Designing an antibody against a helix-turn-helix protein

The surface this binder covers is mostly helical, with a hydrophobic patch beside a stretch of charged and polar side chains. It belongs to a DNA-binding helix-turn-helix protein from Bacillota, and the binder is an antibody Fv. All structures here, and all gains or losses in binding, are computed rather than measured.

Target sequence: MININKLKKEIALNNLSIEELSEKIGIDKSTFYRRLESNGKKFTIEEVIKIANVLNLDRKKVDSIFFDITVA

Starting design: VH: EVQLVQSGAEVKKPGASVKVSCKASGYTLTSRFMHWVRQAPGQGLEWIGYIFPSFDIETYARKFQGRVTMTADTSTSTVYMELSSLRSEDTAVYYCARSLDPDTDGFAYWGQGTLVTVSS VL: DVQVTQSPSSLSASVGDRVTITCRSSQSLLDTDGDDELSWYLHKPGKAPQLLIYEASNRASGVPDRFSGSGSGTDFTLTISSLQPEDFATYYCQQDVSDPWTFGQGTKVEIK

Numbering is sequential along each chain. Binder residues are marked heavy or light; all others are the target's.

The first mutant combines heavy S to Y at position 31, R to H at 32 and S to W at 54 with light D to A at 31. Heavy R32 forms a salt bridge with E37, light D31 with R34, and the serines only graze the target. How does it fare against the start?

It is predicted to fare worse, so the start remains the working design. No reliable model of the complex emerges, though losing the salt bridges is a plausible cost.

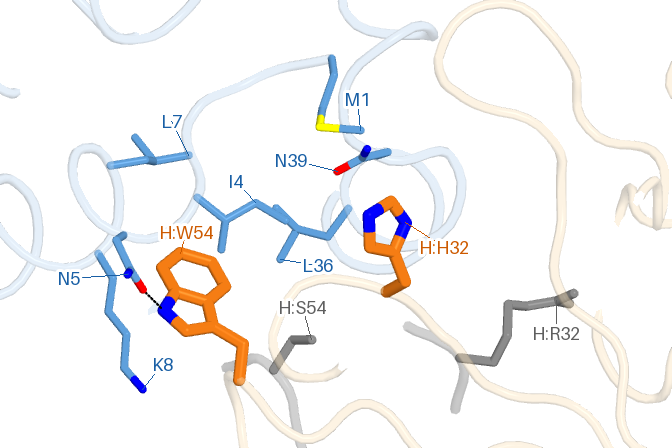
Heavy S to W at position 54 and R to H at 32 near target I4, K8 and L36, with old side chains gray, new ones orange and target residues blue. Dashes in these pictures mark polar contacts in a single prediction; the text goes by what most predictions agree on, which may be fewer bonds.

Next come heavy S to A at position 54 and F to W at 55, with light T to S at 32 and V to F at 97. Heavy F55, beside S54 in CDR-H2, lies on the hydrophobic patch of I4, L7, I11, I18 and L36. Light T32 hydrogen-bonds to D28, and the light V97 backbone to S30. Is binding tighter or looser?

Tighter, by prediction, and all four are kept. Heavy W55 covers much the same patch, and the heavy A54 backbone bonds to K8. Light S32 preserves the bonds to D28, light F97 adds packing there, and light D33 gains a salt bridge with R34. The larger rings may fill the interface better, but no substitution can be credited alone.

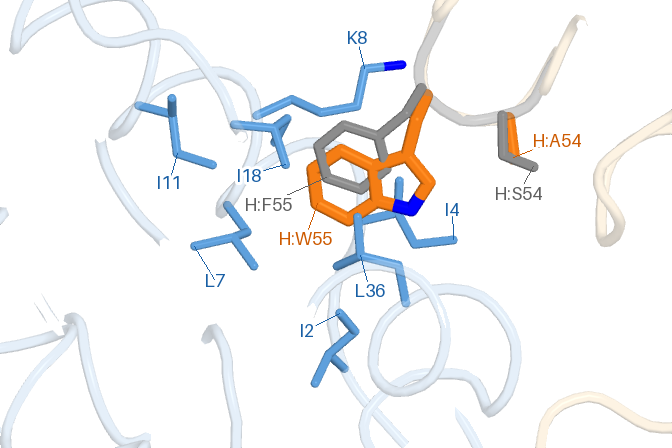
Heavy F to W at position 55 and S to A at 54, with target I4, L7, K8, I18 and L36.

Heavy Y50 rests against Y33, and light D99 pairs with K29. What should we expect from heavy Y to W at position 50 with light D to W at 99?

Binding is predicted to be greatly impaired, and the working design stands. The mutant cannot be placed with confidence; added bulk and a lost charge pair are both suspects.

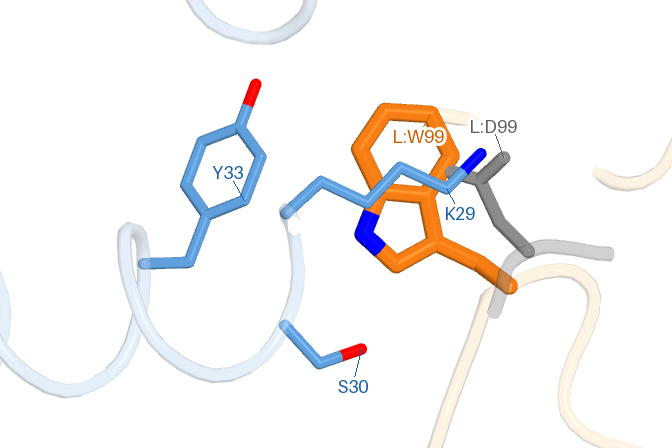
Light D to W at position 99, with target K29, S30 and Y33.

Heavy F52 contacts L36 and E37, while light D31 pairs with R34. Is heavy F to Y at position 52 with light D to E at 31 an upgrade?

No, a predicted downgrade, and it is dropped. With no dependable structure, we can only suspect that the extra hydroxyl or longer acid fits poorly.

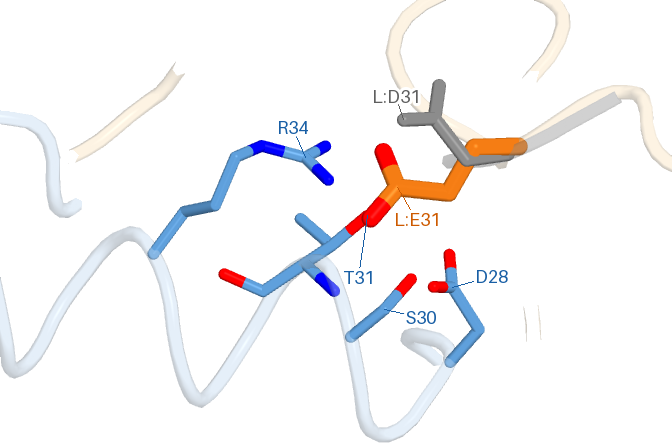
Light D to E at position 31, laid onto the working design's pose, with target D28, S30, T31 and R34.

In CDR-H3, heavy S99 brushes E37 and heavy D105 forms a salt bridge with R34. How does the design fare with heavy S to K at position 99 and D to T at 105?

It fares better in the prediction, and both carry forward. Heavy K99 forms a salt bridge with E37, while heavy T105 makes no lasting contact. The trade may pay because R34 already has acidic partners on the light chain.

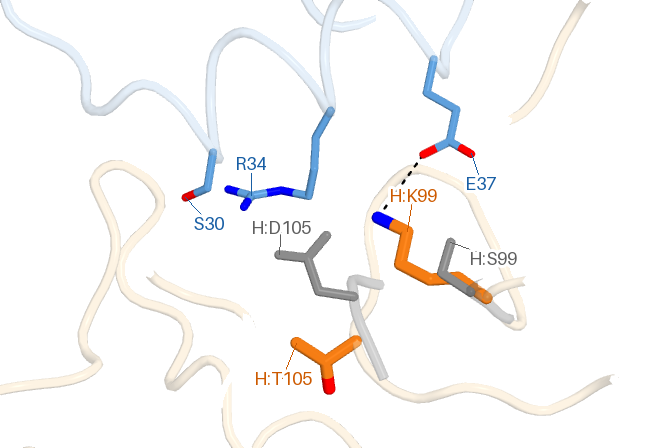
Heavy S to K at position 99 and D to T at 105, with target S30, R34 and E37.

Heavy F33, in CDR-H1, lies against Y33 and E37, and light D99 pairs with K29. Does heavy F to H at position 33 with light D to G at 99 tighten or loosen binding?

Predicted binding is far looser, so neither stays. The binding position is uncertain, but histidine offers a more polar ring and glycine cannot form the salt bridge.

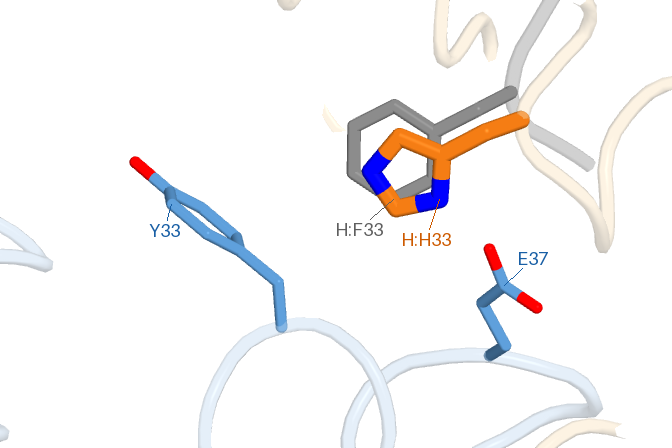
Heavy F to H at position 33, with target Y33 and E37.

Now take heavy F to N at position 33, replacing the ring against Y33, and light S to G at 32, replacing the hydroxyl beside D28. What is the expected result?

Binding is expected to suffer badly, and the mutant is set aside. No trustworthy structure shows why, though lost aromatic packing or hydrogen bonding could each contribute.

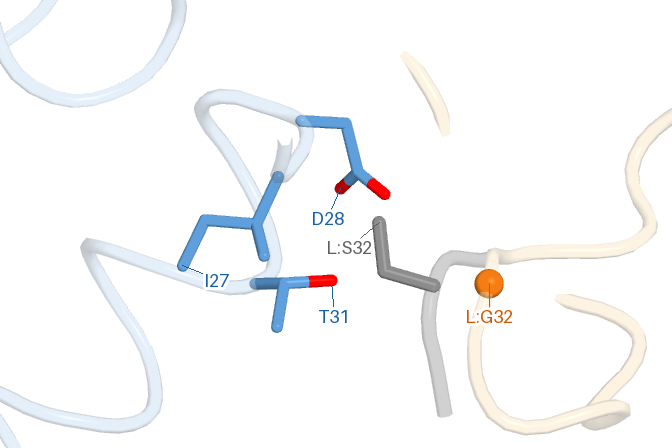
Light S to G at position 32, laid onto the working design's pose, with target I27, D28 and T31.

Light D96, in CDR-L3, scarcely reaches S30. Is light D to G at position 96 an upgrade?

Yes, a predicted upgrade, and it joins the working design. Glycine hardly meets S30 either, so contacts do not explain the gain. Shedding an unpaired charge or freeing the loop's backbone might.

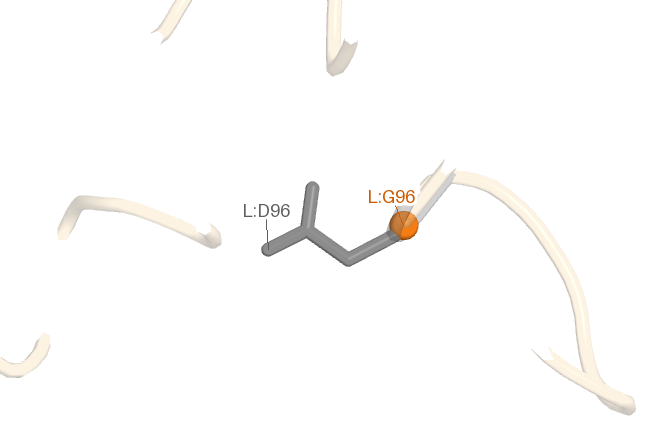
Light D to G at position 96, with no target residue close enough to draw.

Heavy M34 and P53 have no stable target contact, while light E37 pairs with R34. How do heavy M to S at position 34, heavy P to L at 53 and light E to Q at 37 fare together?

Better, as computed, and all three are adopted. The heavy positions remain out of contact and light Q37 only skims R34, so the contacts leave this gain unexplained.

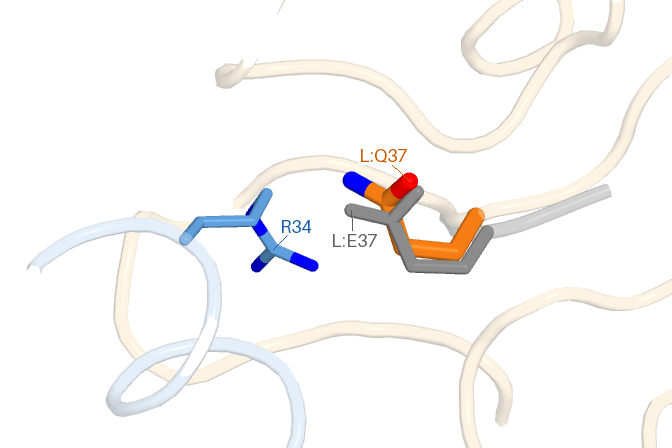
Light E to Q at position 37, with target R34.

Heavy F52 touches L36 and E37, heavy A54 bonds to K8, and heavy W55 covers the hydrophobic patch. Is binding tighter or looser with heavy F to Y at position 52, A to D at 54 and W to Q at 55?

Much looser, the prediction says, and none is retained. Heavy Y52 adds a hydrogen bond to the L36 backbone, but heavy D54 loses K8, heavy Q55 packs only against I4, and heavy I57 leaves I18. Uncovering the patch probably outweighs the new bond.

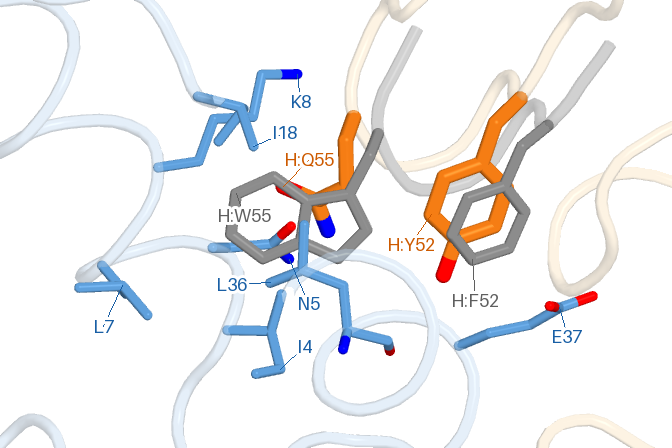
Heavy W to Q at position 55 and F to Y at 52, with target I4, L7, K8, I18, L36 and E37.

Another mutant joins heavy D to Q at position 103 with light S to R at 32, F to R at 97 and D to W at 99. The old acids pair with K42 and K29 respectively, and the other two residues contact D28. What outcome is expected?

A large predicted loss, leaving the working design unchanged. Light R32 pairs with E47 but sits near the like charge of K50, light R97 pairs with D28, and light W99 lies against K29, S30 and Y33. These contacts apparently cannot replace the light S32 bonds to D28 and the salt bridges to the lysines.

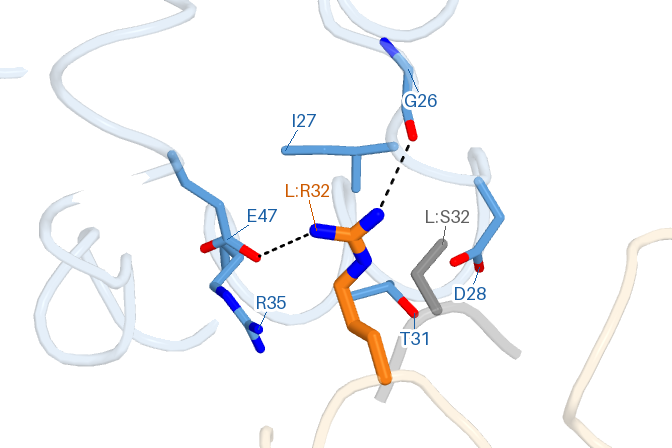
Light S to R at position 32, with target G26, I27, D28, T31 and E47.

Heavy F33 meets Y33 and E37, and heavy W55 spans the patch. Is heavy F to M at position 33 with W to E at 55 an upgrade?

No, a steep predicted downgrade, and it is discarded. The complex is not reliably modelled, but both rings are gone, and glutamate probably suits a hydrophobic surface poorly.

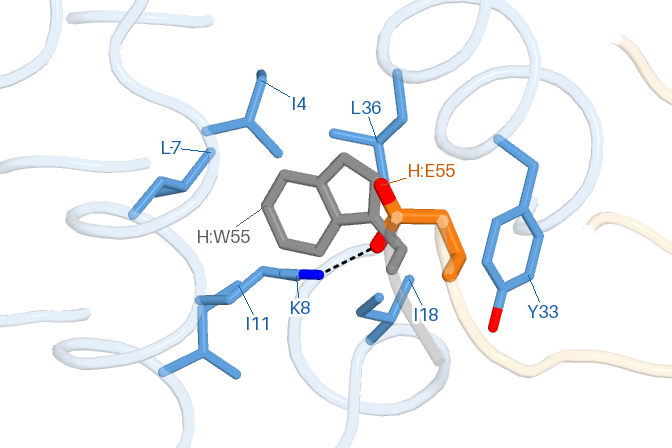
Heavy W to E at position 55, with target I4, L7, I11, I18 and L36.

Consider heavy S to M at position 34 and A to S at 54, with light S to D at 98. Of the old residues, only heavy A54 steadily contacts the target, at K8. How does this mutant fare?

About equally, by prediction, so the working design stays. Heavy S54 keeps the backbone bond and the others remain out of contact, suggesting some tolerance at these positions.

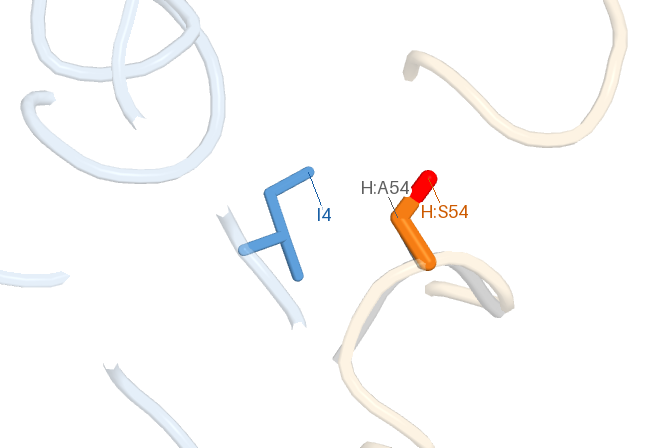
Heavy A to S at position 54, with target I4.

Heavy D56 pairs with K8, heavy T104 grazes R34, light S32 bonds to D28, and light D99 pairs with K29. Do heavy D to R at position 56 and T to R at 104, with light S to M at 32 and D to N at 99, tighten or loosen binding?

Computed binding loosens sharply, and all are rejected. Neither arginine finds a stable partner, light M32 retains only I27, light N99 hardly reaches K29, and light F97 slips off D28. The lost salt bridges and hydrogen bonds are the likely cause.

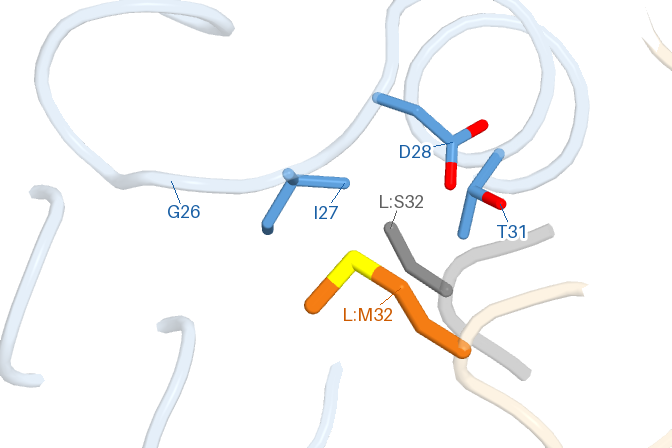
Light S to M at position 32, with target G26, I27, D28 and T31.

Heavy R32 pairs with E37, as light D99 does with K29. What is expected of heavy R to K at position 32 with light D to E at 99?

Binding is predicted to weaken, and neither is kept. Light E99 holds its salt bridge and light S32 gains a backbone bond to T31, but heavy K32 loses the E37 bridge and heavy D103 its hydrogen bond to S38. Side-chain shape seems to matter even when charge is preserved.

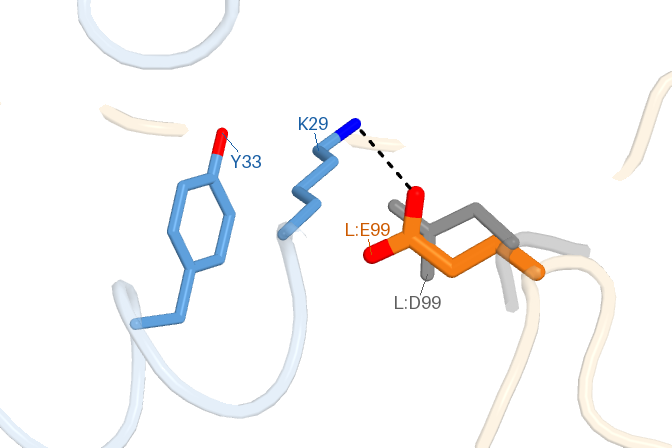
Light D to E at position 99, with target K29 and Y33.

The best design overall carries heavy S34, L53, A54, W55, K99 and T105 with light S32, Q37, G96 and F97. It is predicted to bind far better than the start, with moderate confidence in its modelled interface.

Final design: VH: EVQLVQSGAEVKKPGASVKVSCKASGYTLTSRFSHWVRQAPGQGLEWIGYIFLAWDIETYARKFQGRVTMTADTSTSTVYMELSSLRSEDTAVYYCARKLDPDTTGFAYWGQGTLVTVSS VL: DVQVTQSPSSLSASVGDRVTITCRSSQSLLDSDGDDQLSWYLHKPGKAPQLLIYEASNRASGVPDRFSGSGSGTDFTLTISSLQPEDFATYYCQQGFSDPWTFGQGTKVEIK

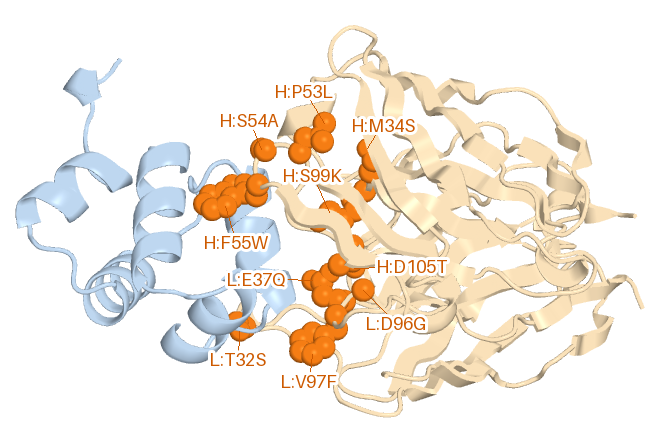
The whole final complex, with the target pale blue, the binder pale orange and side chains that differ from the start as orange spheres.

The predictions favor a large aromatic residue at heavy 55 over the hydrophobic patch, a small neighbor at heavy 54, and the rings of heavy F33, Y50 and F52 against Y33, L36 and E37. Around this core they favor matched charges: heavy R32 and K99 for E37, heavy D56 for K8, heavy D103 for K42, and light D31, D33 and D99 for R34, R35 and K29. Near D28 and S30, they favor a small hydroxyl side chain at light 32, glycine at light 96 and phenylalanine at light 97.

Most of this evidence comes from combined substitutions, so individual roles are inferred. With that caution, the predictions argue against polar residues at heavy 55, replacing heavy F33 or light D99, and either glycine or long side chains at light 32.